A binder for this site on a helix-turn-helix domain-containing protein from Micrococcaceae had to cover a largely nonpolar helical face while accommodating the charged side chains around it, many of them arginines. The starting design was a 71-residue minibinder with three helices at the interface. All structures and binding outcomes described here were computed, and none was measured.

Target sequence: MLGVNALRTSILRYLALHPEGATSGAIGRDLDVDYRTVWRYLKEIETQGGVTSEQAEGKGQSDRWRVYKLNVDAREEAIQTYLKFLRGS

Starting binder sequence: MSREAKRRMLAFLGFLKEIFAGGDRDEDRFVRALVADGMDEADARRKVRRSFRENPARIEREYDRLEAKLQ

In silico complex, binder last:
Amino acid sequence: MLGVNALRTSILRYLALHPEGATSGAIGRDLDVDYRTVWRYLKEIETQGGVTSEQAEGKGQSDRWRVYKLNVDAREEAIQTYLKFLRGS
Amino acid sequence: MSREAKRRMLAFLGFLKEIFAGGDRDEDRFVRALVADGMDEADARRKVRRSFRENPARIEREYDRLEAKLQ
């Protein structure tokens, strides 16, 4: 059983490696985790600003078709902030 | 700290956790930046490697503490 922190990290790492984005179903299949659990993590991460999402073209408003992507600007900001830390240490 | 500031901090810490899990590829980016600043490559790699080994536990603890405050 994956821990909460390990799964959240795996989801972010997955999206980092798939810049085109993914649905919660696709992530769940590839990580071998229940897609509903993945969906709950993605919604929370989106609220935090770590990912963005959009509805798949030509699909209804169901959350299962929603495509999630990393917020690459937020990730870049984290990298630059940590680099400043390294430079000052 | 406001709820919005806590959420932004969680996103930041979450990205750091993801970056540390990425291994050598993400380390190389930081090493190159320090070398571009003028640091000897071996010294830069040692500094980045040490940071990637030492900081994940602290970052995980801070993430958990902050997340608990939002619950």
């Amino acid at each position: 059983m994956l821990g909460v922190n390990a799964l959240r990290t795996s989801i972010l790492r997955y999206l980092a490696l798939h810049p085109e984005g993914a649905t919660s179903g696709a992530i769940g299949r590839d990580l071998d985790v229940d897609y509903r659990t993945v969906w709950r993590y993605l919604k929370e991460i989106e609220t935090q600003g770590g990912v963005t999402s959009e509805q798949a073209e030509g699909k209804g408003q169901s959350d299962r078709w929603r495509v999630y992507k990393l917020n690459v600007d937020a990730r870049e900001e984290a990298i630059q902030t940590y680099l400043k830390f390294l430079r000052g240490s | 700290m406001s709820r919005e500031a806590k959420r932004r901090m969680l996103a930041f810490l979450g990205f750091l956790k993801e970056i540390f899990a990425g291994g050598d590829r993400d380390e190389d980016r930081f090493v190159r930046a320090l070398v571009a600043d003028g640091m000897d490559e071996a010294d830069a790699r040692r500094k980045v490697r040490r940071s990637f080994r030492e900081n994940p536990a602290r970052i995980e603890r801070e993430y958990d503490r902050l997340e608990a405050k939002l619950q």

Each round was applied to, and compared with, the best design so far, termed the baseline.

Round 1 changed binder phenylalanine 30 to tryptophan. In the second helix, Phe30 had packed against target Ile79, Tyr82, Leu83 and Leu86. The substitution was predicted to reduce affinity sharply and was discarded. Trp30 touched the same residues, but binder Asp26 lost its salt bridge to target Arg75, and binder Arg29 left target Ile79. Although some packing was gained elsewhere, the larger ring probably fitted this patch poorly and displaced its neighbors.

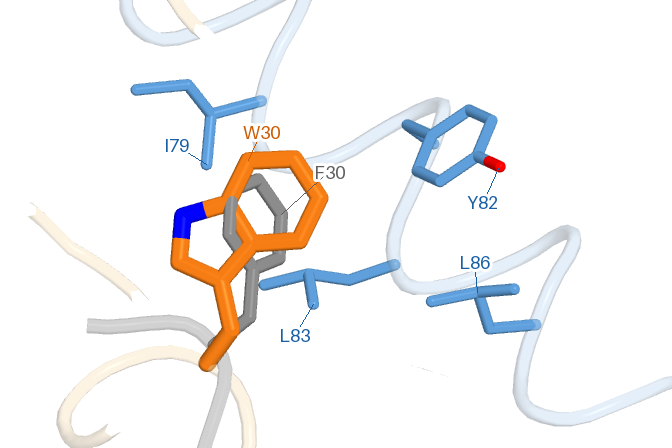
Phenylalanine 30 to tryptophan is shown with target Ile79, Tyr82, Leu83 and Leu86, with the old side chain gray, the new one orange and target residues blue. These views use one predicted model apiece and draw its polar contacts as dashes; the text counts only contacts that most of the models share.

Round 2 changed phenylalanine 15 to leucine in the first helix, where the ring had contacted target Gly50, Leu70, Ala74, Arg75 and Ala78. Predicted binding improved, and the variant became the baseline. Leu15 packed against just Ala74 and Arg75, but binder Ala11, Leu16 and Ile19 gained contacts with target Gly49, Ala78 and Arg75, respectively. The smaller side chain may have let the helix settle more closely, outweighing a lost hydrogen bond from binder Lys17 to target Asn5.

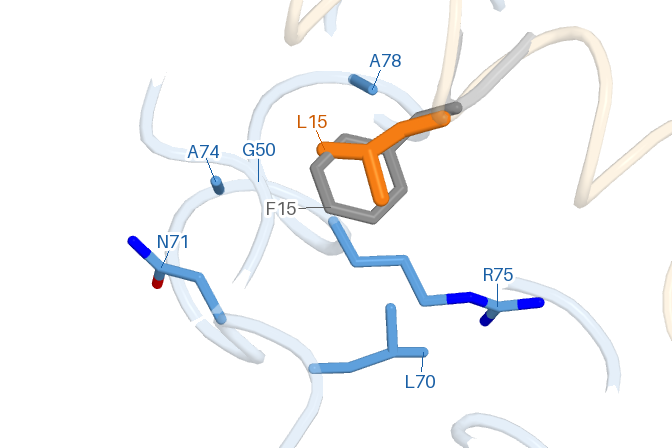
Phenylalanine 15 to leucine is shown with target Gly50, Leu70, Ala74, Arg75 and Ala78.

Round 3 combined isoleucine 59 to tyrosine with glutamate 60 to aspartate in the third helix. Ile59 had made no persistent target contact, whereas Glu60 had packed against and hydrogen-bonded to target Asn5. In the model, the pair appeared to compromise binding, and it was dropped. Tyr59 only grazed target Tyr82, and Asp60 stayed against Asn5 without the hydrogen bond. That loss may have contributed, but this round could not separate the two substitutions.

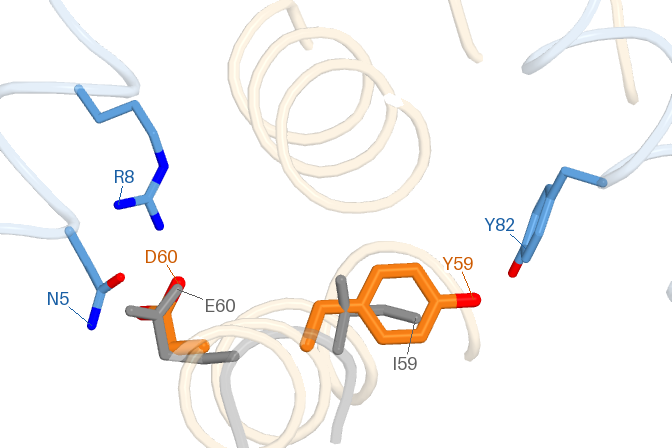
Isoleucine 59 to tyrosine and glutamate 60 to aspartate are shown with target Asn5, Arg8 and Tyr82.

Round 4 changed lysine 17 to leucine at a first-helix position that had only brushed target Thr9. Of the baseline and the variant, the better predicted binder was the variant, which was carried forward. Leu17 made marginal contact with target Arg8 and Thr9, and binder Glu60 lost its hydrogen bond to target Asn5, so the contacts did not explain the gain. Removing a positive charge near Arg8, or introducing a good helix former, may have helped.

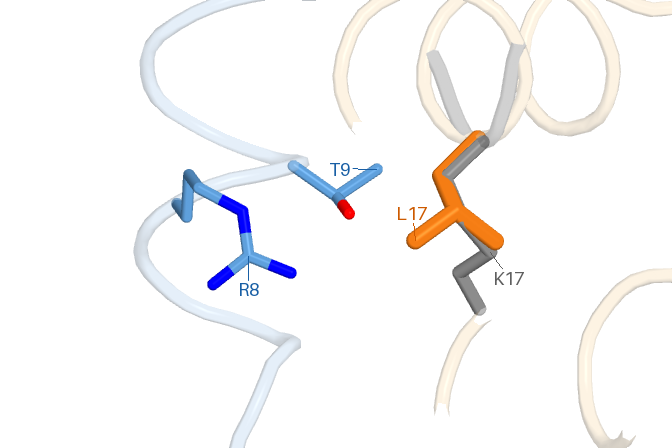
Lysine 17 to leucine is shown with target Arg8 and Thr9.

Round 5 changed glycine 14 to alanine in the first helix, where the glycine had lain just within reach of target Leu12. The substitution was predicted to preserve affinity, and the baseline stood. Ala14 touched target Arg8 and Leu12 only lightly. Alanine generally stabilizes helices better than glycine, but its methyl group seemed to bury little surface here.

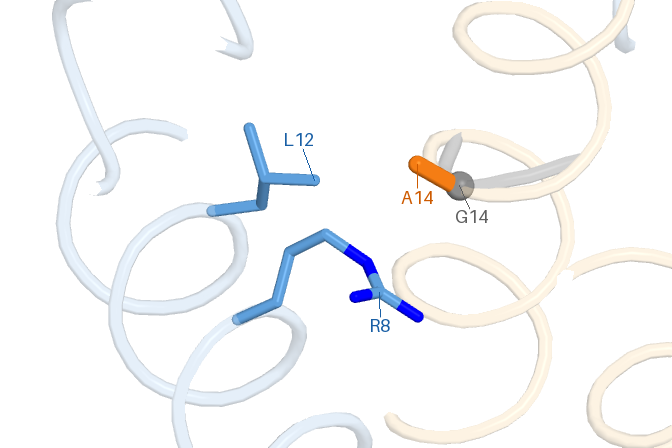
Glycine 14 to alanine is shown with target Arg8 and Leu12.

Round 6 tested glutamate 60 to aspartate alone. In this baseline, Glu60 had rested against target Asn5 without a hydrogen bond. Modelled binding remained comparable, and Glu60 was retained. Asp60 kept the packing and formed a hydrogen bond to Asn5. Since this bond had now been both lost in an improved design and regained without benefit, it was probably worth little.

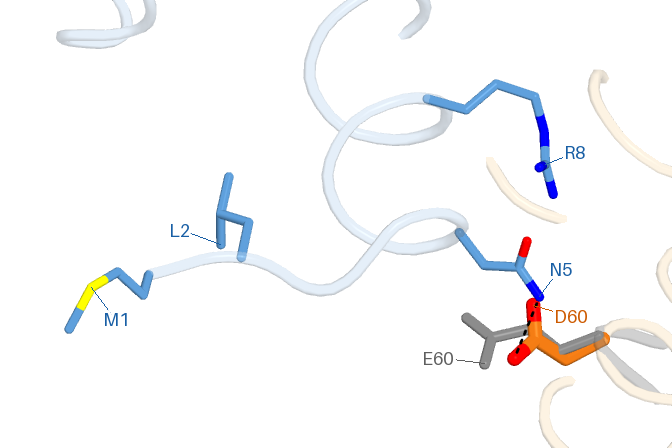
Glutamate 60 to aspartate is shown with target Met1, Leu2, Asn5 and Arg8.

Round 7 changed glutamate 67 to lysine, reversing the charge of a third-helix residue that had no stable target contact in the baseline. The substitution appeared neutral in the prediction and was not adopted. Lys67 packed against target Glu44 and formed a salt bridge with it. An ion pair at the edge of an interface competes with water, which may explain the lack of benefit.

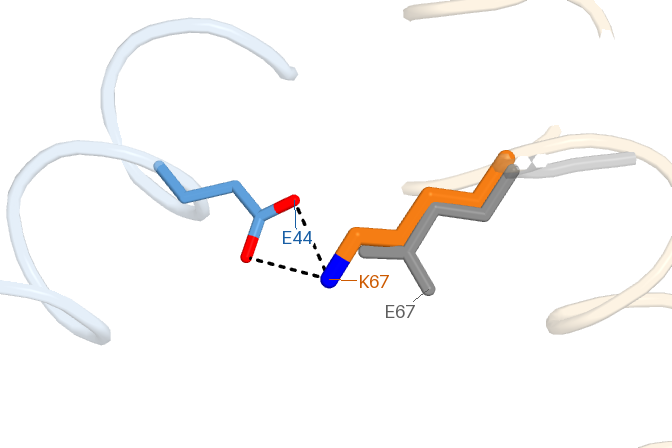
Glutamate 67 to lysine is shown with target Glu44.

Round 8 tested isoleucine 59 to tyrosine alone, at a position still lacking steady contact with the target. Neither design was the better predicted binder, so Ile59 stayed. Tyr59 packed against target Tyr82, while binder Leu15 lost a contact it had by then made with target Leu70, and the two effects may have offset each other. Neither substitution from round 3 was thus harmful alone on this baseline, suggesting that the earlier penalty depended on their combination or on the earlier background.

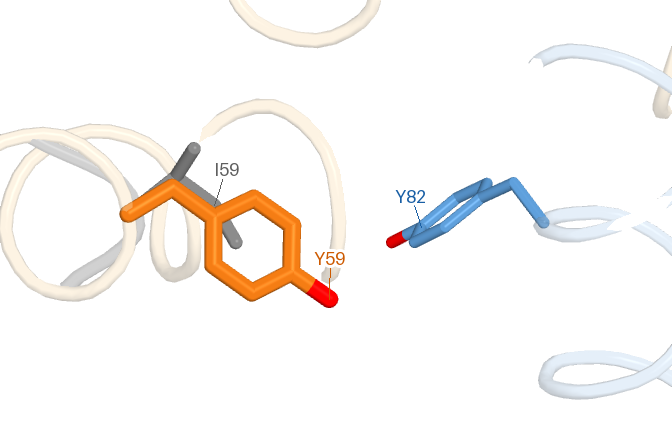
Isoleucine 59 to tyrosine is shown with target Tyr82.

Round 9 combined lysine 6 to isoleucine in the first helix with aspartate 26 to methionine in the second. Lys6 had not engaged the target consistently, whereas Asp26 had formed salt bridges with target Arg13 and Arg75. The pair was predicted to enhance affinity, and both substitutions entered the baseline. Ile6 likewise made no lasting contact, while Met26 gave up the salt bridges and packed against target Ile79. Nearby, binder Ile19 shifted from target Arg75 to Ala78, and binder Arg29 came close to the like-charged Arg75. Extra nonpolar cover over Ile79 was a plausible benefit, but neither substitution was tested alone, so neither could be credited.

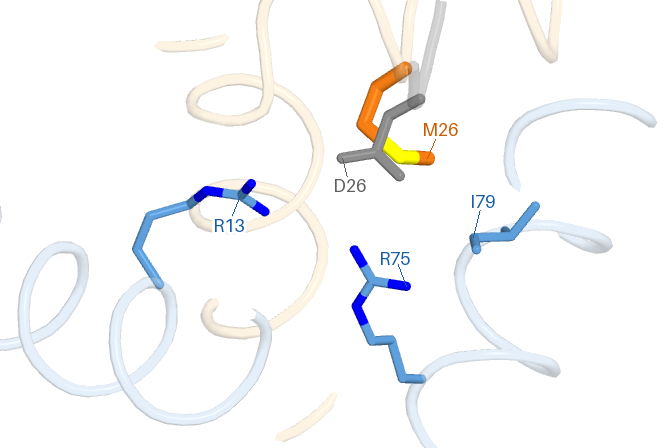
Aspartate 26 to methionine is shown with target Arg13, Arg75 and Ile79.

Round 10 changed glycine 22 to glutamate in the first helix, where the glycine had skimmed target Arg13. Computed binding stayed at a similar level, and the baseline was kept. Glu22 packed against Arg13 and formed a salt bridge with target Arg75, and binder Arg29 no longer sat close to Arg75. These apparently favorable changes may have been balanced by the cost of desolvating another carboxylate.

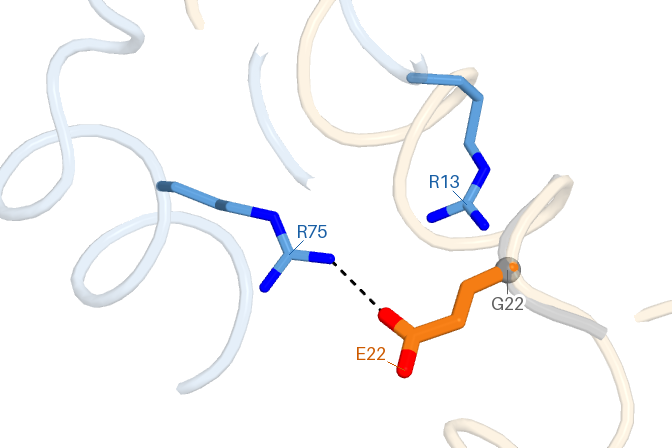
Glycine 22 to glutamate is shown with target Arg13 and Arg75.

Round 11 changed lysine 47 to methionine in the third helix. Lys47 had packed against target Leu86 and Ser89 and hydrogen-bonded to their backbone. The model indicated a neutral effect, and the substitution was set aside. Met47 retained only the packing against Leu86, while binder Ser51 and Ile19 gained packing against target Tyr82 and Arg75, respectively. The hydrogen bonds at the end of the target chain therefore seemed dispensable.

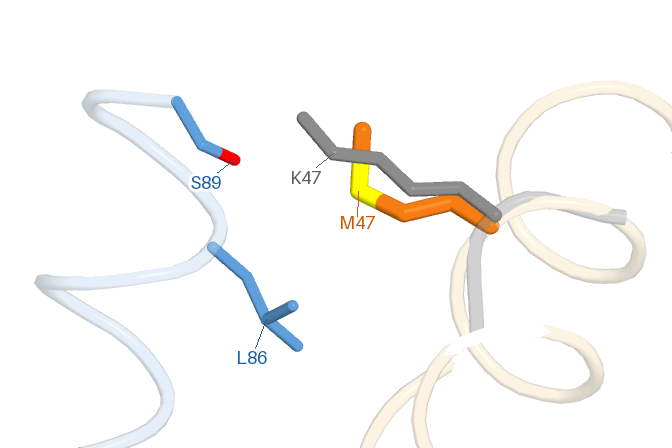
Lysine 47 to methionine is shown with target Leu86 and Ser89.

Round 12 changed arginine 7 to glutamine in the first helix, where Arg7 had made only glancing contact with target Thr47 and Gln48. The prediction favored neither design, leaving the baseline in place. Gln7 packed against Gln48, and binder Glu67 came near the like-charged target Glu44. Either the effects cancelled or this peripheral position mattered little.

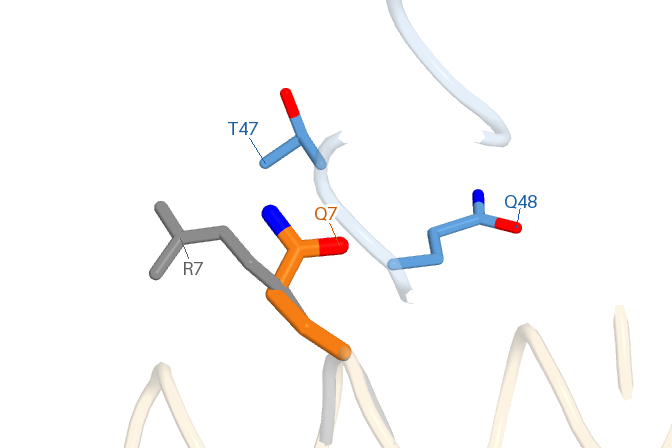
Arginine 7 to glutamine is shown with target Thr47 and Gln48.

Round 13 changed arginine 29 to alanine in the second helix. Arg29 had formed a salt bridge with target Glu76 and packed against Ile79, but had also lain close to the positive Arg75. Affinity was predicted to be preserved, and Arg29 was retained. Ala29 made no steady target contact, and binder Met26 also left Ile79, while binder Leu34 reached target Leu86. The arginine's attractions and repulsion may have roughly balanced, making it cheap to remove.

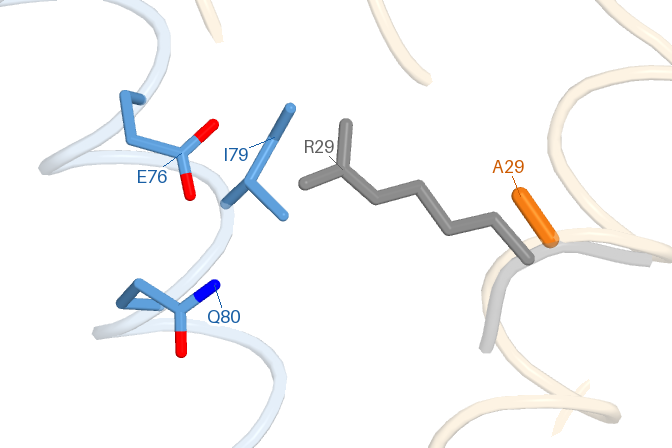
Arginine 29 to alanine is shown with target Glu76, Ile79 and Gln80.

Round 14 changed lysine 47 to histidine, again replacing the side chain that had packed against target Leu86 and Ser89 and bonded to their backbone. Predicted binding remained comparable, and the baseline was unchanged. His47 packed against both residues and hydrogen-bonded to Ser89 and the Leu86 backbone. Lysine, methionine and histidine all touched Leu86, suggesting that this packing sufficed regardless of charge.

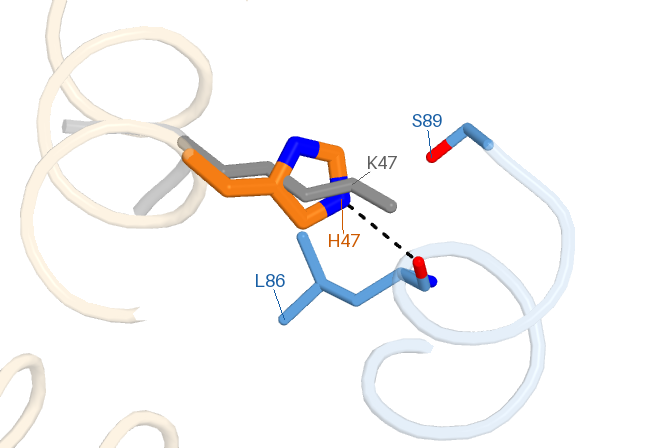
Lysine 47 to histidine is shown with target Leu86 and Ser89.

Round 15 changed arginine 29 to tryptophan, at the position that had contacted target Glu76 and Ile79 beside Arg75. The substitution appeared neutral in the model and was not kept. Trp29 lost both the salt bridge and the repulsion and packed against target Ile79 and Leu83, while binder Met26 lost its contact with Ile79. With alanine and tryptophan both tolerated, the position probably lay on a permissive rim of the interface.

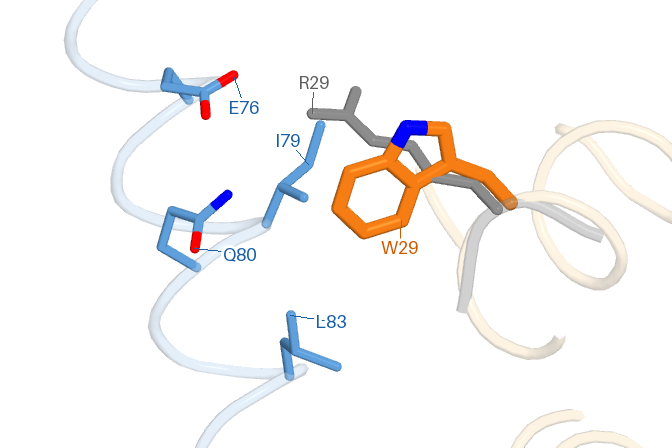
Arginine 29 to tryptophan is shown with target Glu76, Ile79, Gln80 and Leu83.

Round 16 combined leucine 15 to glycine with leucine 16 to phenylalanine in the first helix. Leu15 had packed against target Ala74 and Arg75, and Leu16 against Ala78 and Tyr82. The baseline was by far the better predicted binder and was retained. Gly15 scarcely reached Ala78, and Phe16 packed against target Thr81 and Tyr82. Binder Leu10, Ala11 and Phe12 lost their contacts with target Gln48, Gly49 and Ala78, respectively. A cavity and a more flexible backbone at position 15, crowding at position 16, or both may have unseated the helix.

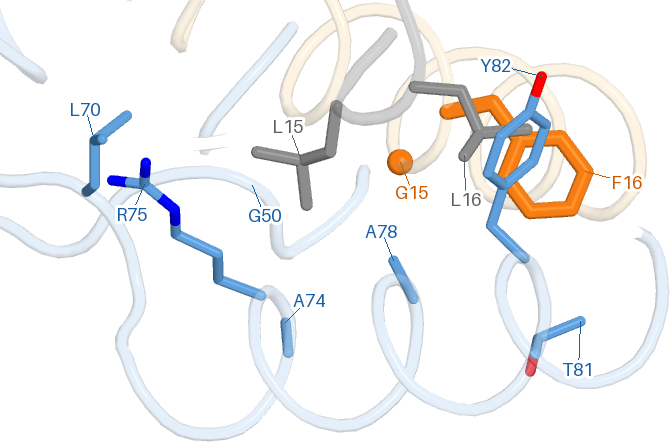
Leucine 15 to glycine and leucine 16 to phenylalanine are shown with target Ala74, Arg75, Ala78, Thr81 and Tyr82.

Round 17 changed phenylalanine 12 to leucine in the first helix, where the ring had packed against target Ala78 and Thr81. The substitution was predicted to maintain affinity, and Phe12 stayed. Leu12 packed against target Glu77 and Ala78, and binder Arg8 gained a salt bridge with Glu77. An aliphatic side chain apparently covered Ala78 about as well as an aromatic one.

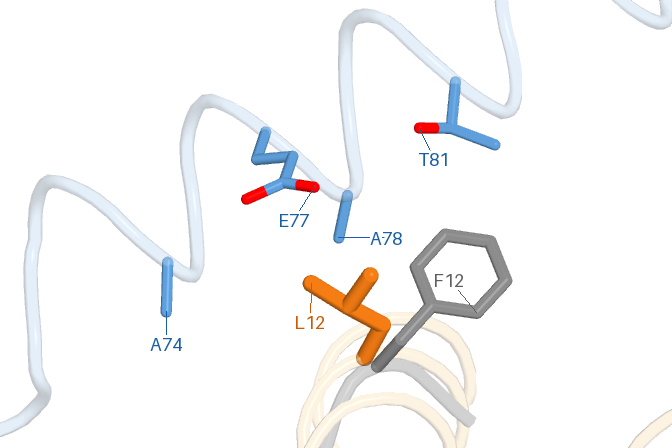
Phenylalanine 12 to leucine is shown with target Ala74, Glu77, Ala78 and Thr81.

The best design overall was the baseline established in round 9. It carried lysine 6 to isoleucine, phenylalanine 15 to leucine, lysine 17 to leucine and aspartate 26 to methionine. It was predicted to bind far better than the starting design, and its interface was modelled with confidence.

Final binder sequence: MSREAIRRMLAFLGLLLEIFAGGDRMEDRFVRALVADGMDEADARRKVRRSFRENPARIEREYDRLEAKLQ

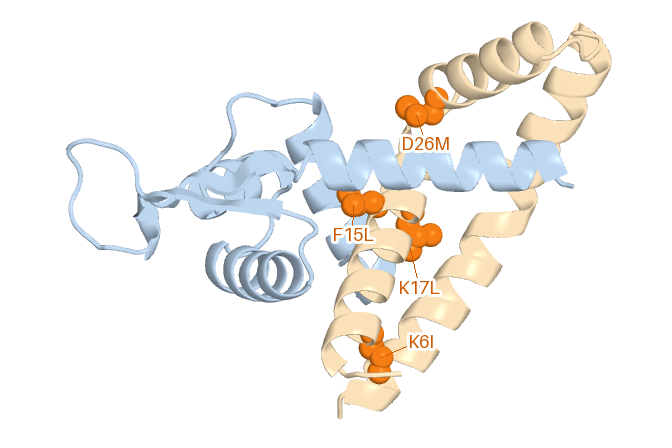
The final complex is shown with the target pale blue, the binder pale orange and the side chains that differ from the start as orange spheres.

Overall, the predictions favored well-fitted nonpolar side chains along the target helix from Ala74 to Leu86. Binder Phe12, Leu15, Leu16, Ile19, Phe20, Met26, Phe30, Ala33 and Leu34 covered this face. Leucine was preferred to phenylalanine at position 15, phenylalanine was strongly preferred to tryptophan at 30, and either served at 12 when the choice was leucine or phenylalanine. Leucine was also favored over lysine at 17, and methionine at 26 together with isoleucine at 6.

The polar contacts included binder Glu18 with target Arg13 and Arg75, Asp37 with Arg87, Ser51 and Asn55 with Tyr82, and Asp64 with Asn5, although none of these binder positions was varied. Positions 7, 14, 22, 29, 47 and 67 tolerated the alternatives tried, as did 59 and 60 individually, and adding peripheral salt bridges or hydrogen bonds brought no predicted gain. The predictions argued most strongly against enlarging the ring at position 30 and against pairing glycine at 15 with phenylalanine at 16.